Edits to a nanobody designed against a RelE/ParE family toxin

The target was a type II toxin-antitoxin system RelE/ParE family toxin from Hyphomicrobiales, possibly one domain of it.

Target sequence: MATEVVWSRLARTDLIDIYVNVGSHNPGAAERLYDRLEERAAQLALQPRMGPRRPDIRPSTRVLVEAPFLILYETIPDSDEEPVDEVEIIRVLDGRRDLTAFLDAVENPADG

Starting nanobody, numbered sequentially: QVQLQESGGGLVQAGGSLRLSCAGSGRSISTSFMAWFRQAPGKEREFVSSINAAGTRTVYRDSVKGRFTIARDNAANAVYLQMNSLKPEDTAVYYCAAVEKITLKAYWGQGTQVTVSS

Folding the sequences together gives this model.
Amino acid sequence: MATEVVWSRLARTDLIDIYVNVGSHNPGAAERLYDRLEERAAQLALQPRMGPRRPDIRPSTRVLVEAPFLILYETIPDSDEEPVDEVEIIRVLDGRRDLTAFLDAVENPADG
Amino acid sequence: QVQLQESGGGLVQAGGSLRLSCAGSGRSISTSFMAWFRQAPGKEREFVSSINAAGTRTVYRDSVKGRFTIARDNAANAVYLQMNSLKPEDTAVYYCAAVEKITLKAYWGQGTQVTVSS
Repeated sequence: MATEVVWSRLARTDLIDIYVNVGSHNPGAAERLYDRLEERAAQLALQPRMGPRRPDIRPSTRVLVEAPFLILYETIPDSDEEPVDEVEIIRVLDGRRDLTAFLDAVENPADG
Repeated sequence: QVQLQESGGGLVQAGGSLRLSCAGSGRSISTSFMAWFRQAPGKEREFVSSINAAGTRTVYRDSVKGRFTIARDNAANAVYLQMNSLKPEDTAVYYCAAVEKITLKAYWGQGTQVTVSS
């Protein structure tokens, strides 16, 4: 059966923030970046395990690179052998800036 | 919904060529990410080649690069895999796959058998 790929609410927010930030300077670049990120997501629909595990982030996290961005995602089930029913894209982060902030937030969750 | 049907498989001697076709029906595949996979008996399905919707980016598995060529013809609602310099290791069932833009839903064809004899 086909694997479903879903964007988490936070990943959708990440995409909007990236699109707005890039697009404010160069709308054409924002469109091309969005297309490239969607193509990487399409690859995950066909090859859910193509991104290597990143246990330094979380044991369940896999990362696919679309420089300078990282697509953080998980497979369901989280295994190396079973058929994958779903890929959930958790975040889309700038690998040089946002990963440090993301890891800090995971260790020190903010309470409103 | 889209249905994918592969054709062009068969028996060929090593060094020979085959051209696989993947025809879409029910709706257009012109905006879809398209890929070919293959599966030999007792092995996992493996990636062979892909082409983006615009036809501007193609990717090949290292072992087929230079021998296989993926192309799309949106007017014919089809994708092709030209396979040259075939080797016995290329023997497999070849599957076409499409991924819709935006929804990211994947569709798979039924497969076509390619057998390369020495």

All structures and binding changes reported here are computational predictions, not experimental observations.

With Ala35 to Gly, Asn52 to Lys and Leu104 to Met, the binder was predicted to bind far less avidly than the starting design, the first template. It could not be placed reliably on the target. Binder Asn52 (CDR2) had hydrogen-bonded to target Glu39, and Leu104 (CDR3) had rested against target Val5, Trp7, Ala41 and Ala42. Longer side chains may have disturbed either site, whereas binder Ala35 (CDR1) had only grazed the target.

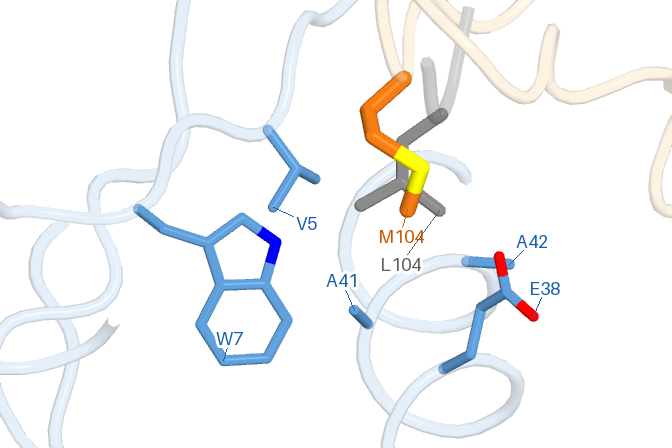
Leu104 to Met near target Val5, Trp7, Ala41 and Ala42, with the old side chain gray, the new one orange and target residues blue. The close-ups each come from a single predicted structure, whose polar contacts are dashed; the discussion ignores those that don't recur across predictions.

Val99 to Phe with Ile102 to Tyr, both in CDR3, yielded a much weaker predicted grip and no dependable binding mode. Binder Val99 had fitted against target Ala42, Ala45 and Leu46, a helical surface where an aromatic ring may have lacked room. Ile102 had made little contact.

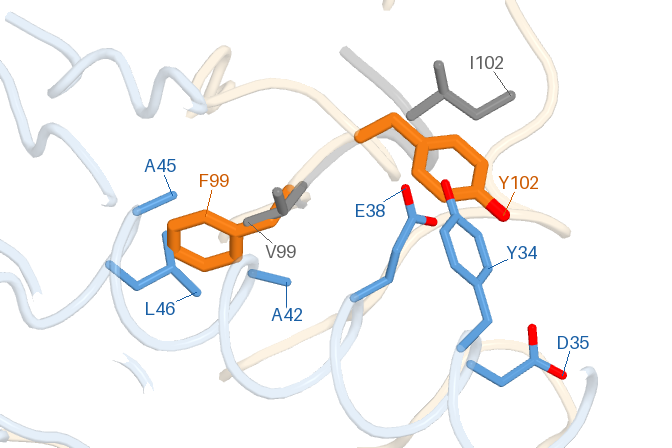
Val99 to Phe and Ile102 to Tyr, overlaid on the template's pose, near target Glu38, Ala42, Ala45 and Leu46.

Phe33 to His with Lys101 to Arg was a predicted gain. In CDR1, binder His33 gave up the phenylalanine's contacts with target Gln43 and Leu46, but hydrogen-bonded to Glu38 and lay against Glu39 and Ala42. In CDR3, Arg101 kept the lysine's salt bridge to target Asp35 and added one to Glu38, as its broad guanidinium group allows. Either edit could have helped, and this mutant became the template.

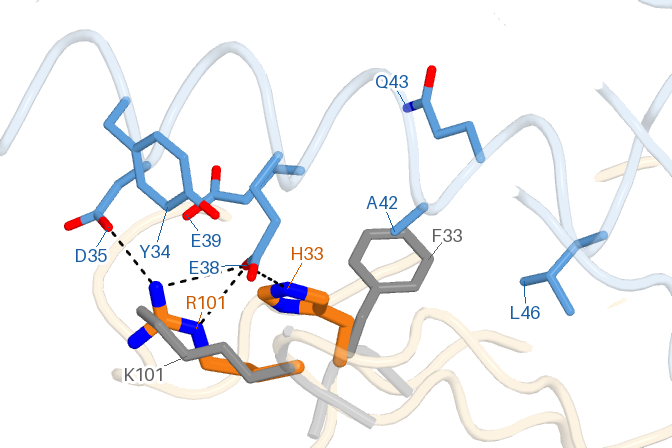
Phe33 to His and Lys101 to Arg near target Asp35, Glu38, Glu39 and Ala42.

After Asn52 to Lys, Ile102 to Ser and Leu104 to Lys, predicted affinity was far lower and the pose uncertain. Binder Lys104 brought a charge to the largely nonpolar patch that leucine had covered, a plausible cost. The Asn52 hydrogen bond to target Glu39 was also at stake, while Ile102 had bonded to Glu38 only through its backbone.

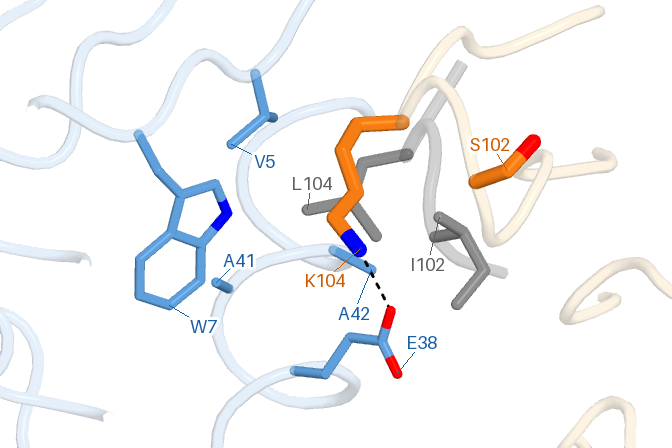
Leu104 to Lys and Ile102 to Ser near target Val5, Trp7, Glu38 and Ala41.

The mutant with Ser32 to Met, Ile102 to Tyr and Ala106 to Ser was expected to bind more avidly than the template, and replaced it. Binder Tyr102 kept the backbone hydrogen bond to target Glu38 and added aromatic contact with Tyr34. Ser106 (CDR3) traded firm contact with target Ala45 for light touches there and on Ala2, Thr3 and Leu46, while framework Trp108 reached target Met1. Position 32 (CDR1) made no lasting contact before or after. Credit could not be assigned, but the tolerance of Tyr102 pointed to Phe99 as the likelier problem earlier.

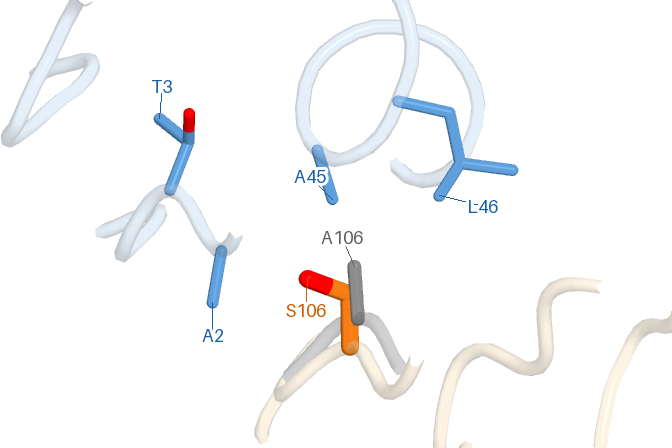
Ala106 to Ser near target Ala2, Thr3, Ala45 and Leu46.

Val99 to Leu with Tyr102 to Ser gave a far looser modelled grip, without a trustworthy pose. Serine removed the binder ring that had met target Tyr34, and even one extra carbon at position 99 may have crowded target Ala42, Ala45 and Leu46.

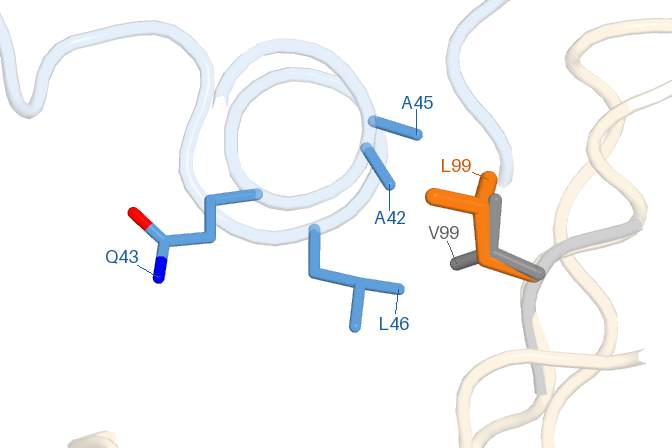
Val99 to Leu, overlaid on the template's pose, near target Ala42, Ala45 and Leu46.

For Arg101 to Tyr with Tyr102 to Trp, the prediction was a large loss. No reliable complex emerged. A neutral tyrosine could not replace the binder's salt bridges to target Asp35 and Glu38, and tryptophan may have fitted poorly beside target Tyr34.

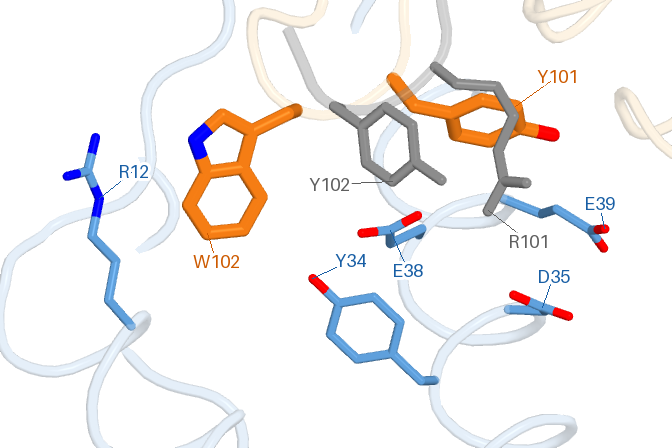
Arg101 to Tyr and Tyr102 to Trp near target Tyr34, Asp35 and Glu38.

After Arg57 to Ser, Arg101 to His and Ser106 to Asp, computed affinity fell steeply and the binder's position was unresolved. Binder Arg57 (CDR2) had paired with target Glu39, and Arg101 with Asp35 and Glu38. Removing both arginines while adding an acid probably left the binder ill matched to this acidic stretch of helix.

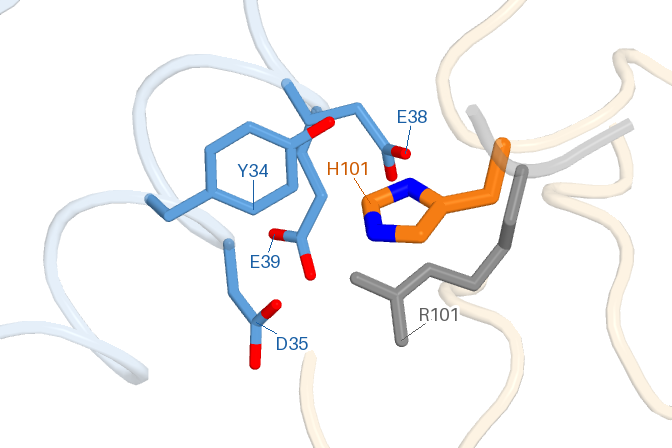
Arg101 to His, overlaid on the template's pose, near target Asp35, Glu38 and Glu39.

With His33 to Glu and Arg101 to Tyr, the binder was expected to bind much less avidly, and no pose was well supported. Glutamate put negative charge where binder His33 had contacted target Glu38 and Glu39. Repulsion there may have compounded the loss of the Arg101 salt bridges.

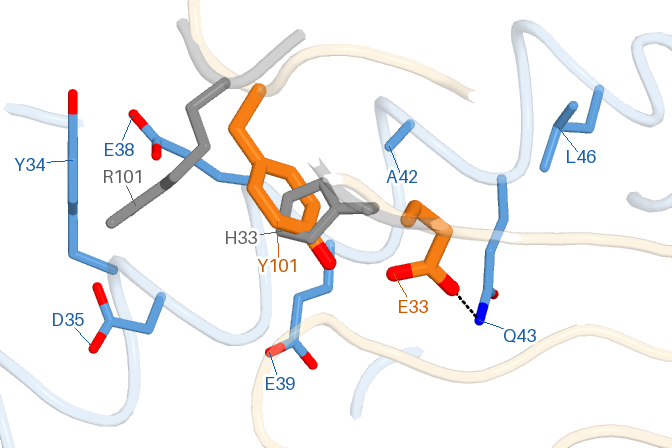
Arg101 to Tyr and His33 to Glu near target Asp35, Glu38 and Glu39.

Ala35 to Arg, Arg101 to Pro and Leu104 to Asn yielded a far weaker predicted grip and an uncertain pose. Each edit carried a plausible cost. Arginine added bulk and charge near target Leu46, proline removed the salt bridges and constrained CDR3, and asparagine offered a polar amide to target Val5 and Trp7.

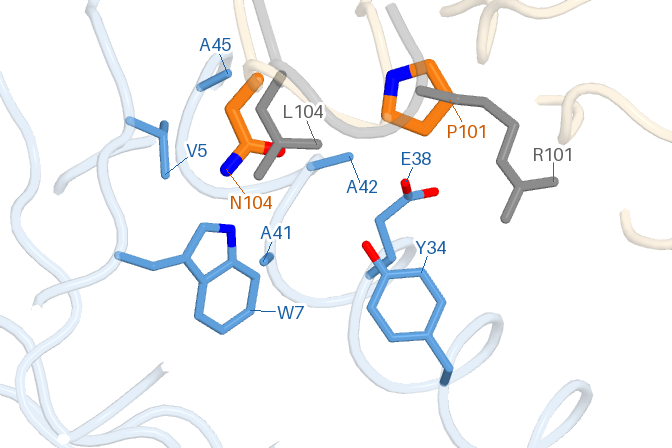
Leu104 to Asn and Arg101 to Pro, overlaid on the template's pose, near target Val5, Trp7 and Glu38.

The combination of Ala35 to Asn, Arg101 to Leu and Leu104 to Ile was a large predicted loss, with no dependable placement. Isoleucine kept binder position 104 hydrophobic but changed its branching. The missing charge at position 101, opposite target Asp35 and Glu38, may alone have been enough to explain the result.

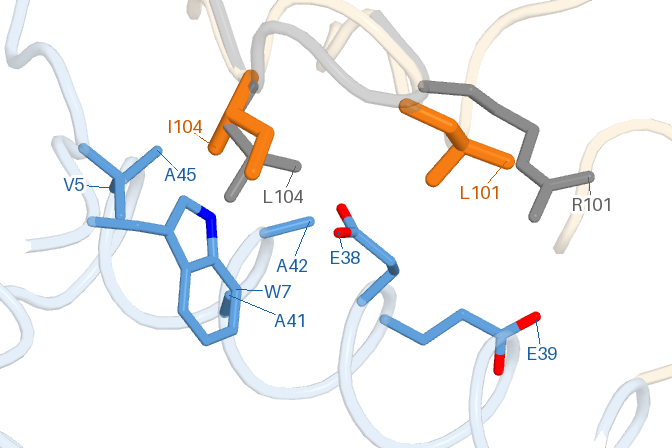
Leu104 to Ile and Arg101 to Leu near target Val5, Trp7, Glu38 and Ala41.

After Asn52 to Leu and Arg57 to Phe, predicted affinity was much lower and the binding mode unclear. Both CDR2 residues had engaged target Glu39, one by a hydrogen bond and the other by a salt bridge. Their nonpolar replacements could supply neither, probably leaving the carboxylate without partners.

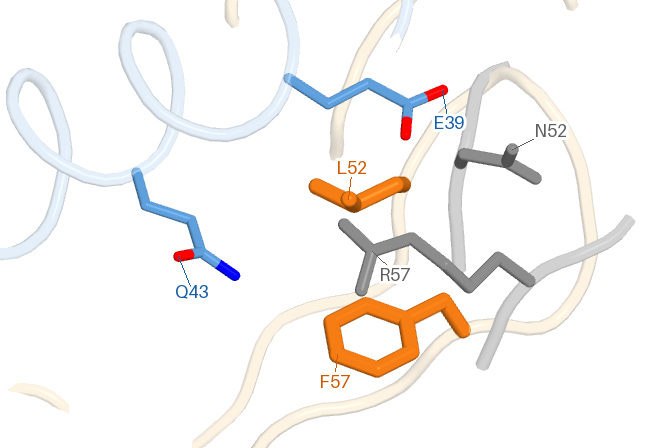
Asn52 to Leu and Arg57 to Phe near target Glu39 and Gln43.

The mutant with His33 to Leu and Leu104 to His was predicted to bind far less avidly, and could not be docked convincingly. Leucine could not maintain the hydrogen bond from binder position 33 to target Glu38, and a polar imidazole at 104 probably suited target Val5, Trp7 and Ala41 poorly.

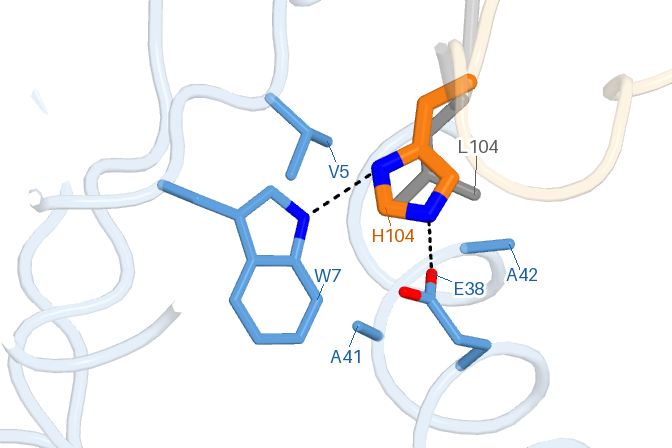
Leu104 to His near target Val5, Trp7, Ala41 and Ala42.

His33 to Leu with Ser106 to Ala gave a weaker modelled grip than the template. Binder Leu33 lost the hydrogen bond to target Glu38 and only brushed Glu39, Ala42 and Leu46, while position 106 stayed in light contact. Binder Arg57 gained a salt bridge to target Glu66, but Arg101, Tyr102 and Trp108 lost their close packing against target Glu38, Tyr34 and Met1, respectively. Because a pose survived with Leu33, His104 probably contributed to the preceding, larger loss.

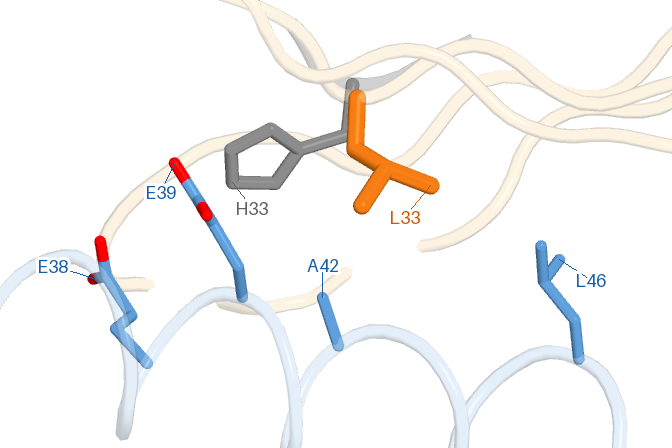
His33 to Leu near target Glu38, Glu39, Ala42 and Leu46.

His33 to Phe with Ser50 to Asp was a computed gain, and this mutant became the template. The restored binder Phe33 gave up the hydrogen bond to target Glu38 but spread across Glu39, Ala42, Gln43 and Leu46. In CDR2, where Ser50 had made no lasting contact, Asp50 hydrogen-bonded to target Gln43, whose amide is a natural donor for a carboxylate. The two contributions were not separated, but histidine was evidently dispensable at position 33.

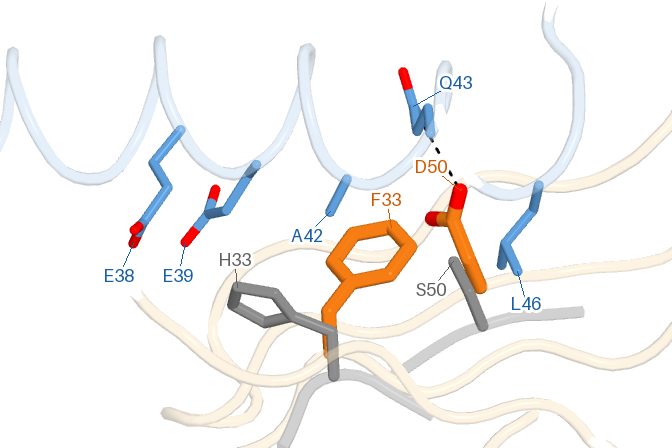
His33 to Phe and Ser50 to Asp near target Glu39, Ala42, Gln43 and Leu46.

After Asp50 to Glu and Thr103 to Met, predicted affinity was lower. Binder Glu50 still bonded to target Gln43 and also lay against it, and Met103 (CDR3) only skimmed target Glu4 and Val5. Binder Leu104 and Ser106 gained hydrogen bonds to the backbone of target Val5 and Thr3, while Phe33 lost contact with target Glu39. These mostly favorable changes did not explain the decline.

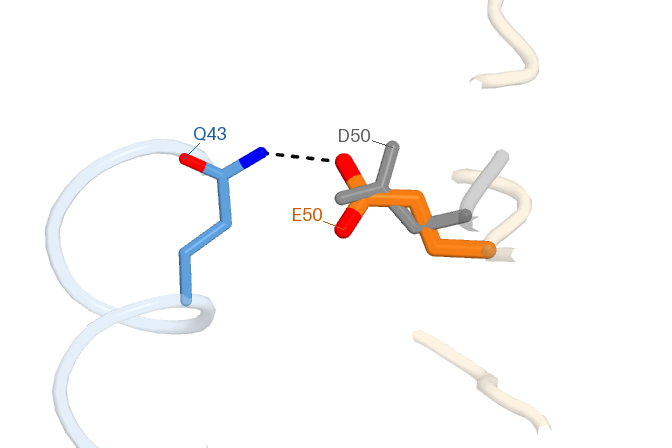
Asp50 to Glu beside target Gln43.

With Arg101 to Lys, Tyr102 to Thr and Ser106 to Ala, the binder was expected to bind less avidly. Binder Lys101 held the salt bridge to target Asp35 but not that to Glu38. Thr102 lost both the contact with target Tyr34 and the backbone bond to Glu38, and Ala106 remained peripheral. A positive charge at 101 thus seemed able to preserve the pose, with arginine and tyrosine engaging more of the helix.

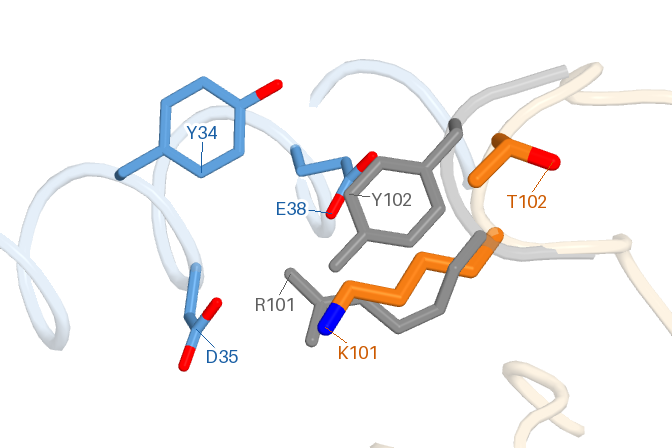
Arg101 to Lys and Tyr102 to Thr near target Tyr34, Asp35 and Glu38.

Arg57 to Lys, Val99 to Met and Arg101 to Ser yielded a much weaker predicted grip and no reliable pose. Lysine kept the charge of binder Arg57, which had paired with target Glu39 despite lying near the like-charged target Arg36. The lost salt bridges at 101 and the extra length at 99 were the likelier causes.

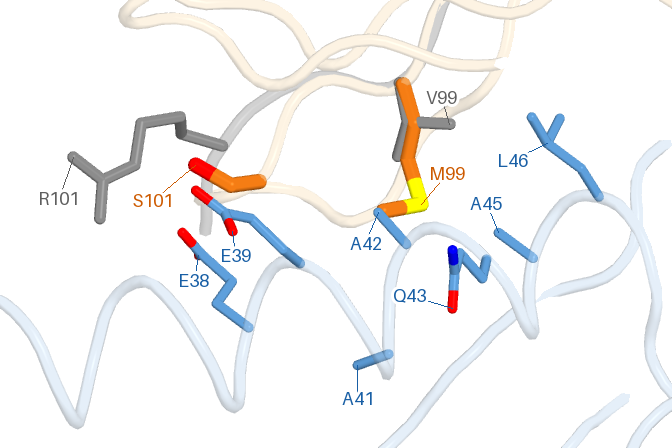
Val99 to Met and Arg101 to Ser, overlaid on the template's pose, near target Glu38, Ala42, Ala45 and Leu46.

For Asn52 to Arg with Val99 to Ile, the prediction was a large loss, with the pose left in doubt. Although arginine complemented target Glu39 in charge, it may have been too long for the space binder Asn52 had occupied. Isoleucine again enlarged position 99 against target Ala42, Ala45 and Leu46.

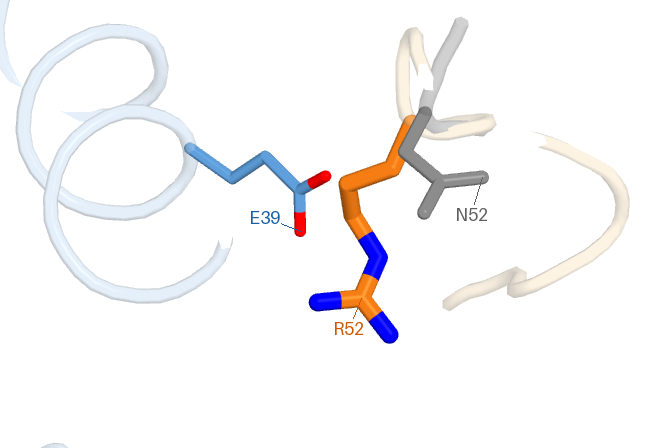
Asn52 to Arg, overlaid on the template's pose, beside target Glu39.

The best design was therefore the template established by His33 to Phe and Ser50 to Asp. It differed from the start by Ser32 to Met, Ser50 to Asp, Lys101 to Arg, Ile102 to Tyr and Ala106 to Ser. Its predicted binding was far better than the starting design's, and its interface was modelled with confidence.

Final sequence: QVQLQESGGGLVQAGGSLRLSCAGSGRSISTMFMAWFRQAPGKEREFVSDINAAGTRTVYRDSVKGRFTIARDNAANAVYLQMNSLKPEDTAVYYCAAVERYTLKSYWGQGTQVTVSS

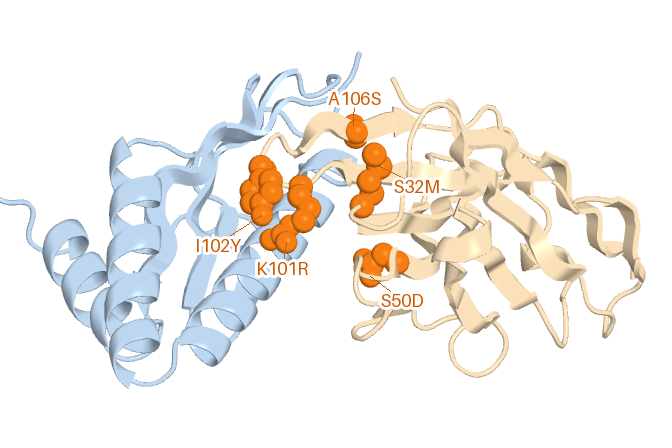
The final complex, with the target pale blue, the binder pale orange and side chains that differ from the start as orange spheres.

The predictions favored a binder that met the target's acidic residues with charged and polar partners: Arg101 for Asp35 and Glu38, and Asn52 with Arg57 for Glu39. They also favored a short acid at binder position 50 for target Gln43, and aromatic rings at 102 for target Tyr34 and at 33 for target Ala42, Gln43 and Leu46. The nonpolar surface was best served by binder Val99 against target Ala42, Ala45 and Leu46, and Leu104 against target Val5, Ala41 and Ala42. Binder Ala97 and framework Phe37, Phe47 and Trp108 completed the contact around target Leu46 and Gln47.

The predictions argued against removing the positive charge at binder position 101, enlarging Val99 or Asn52, shrinking Tyr102, placing an acid at 33, and replacing Ala35, Arg57 or Leu104. Every mutant combined several edits, so these preferences remain inferences rather than isolated effects.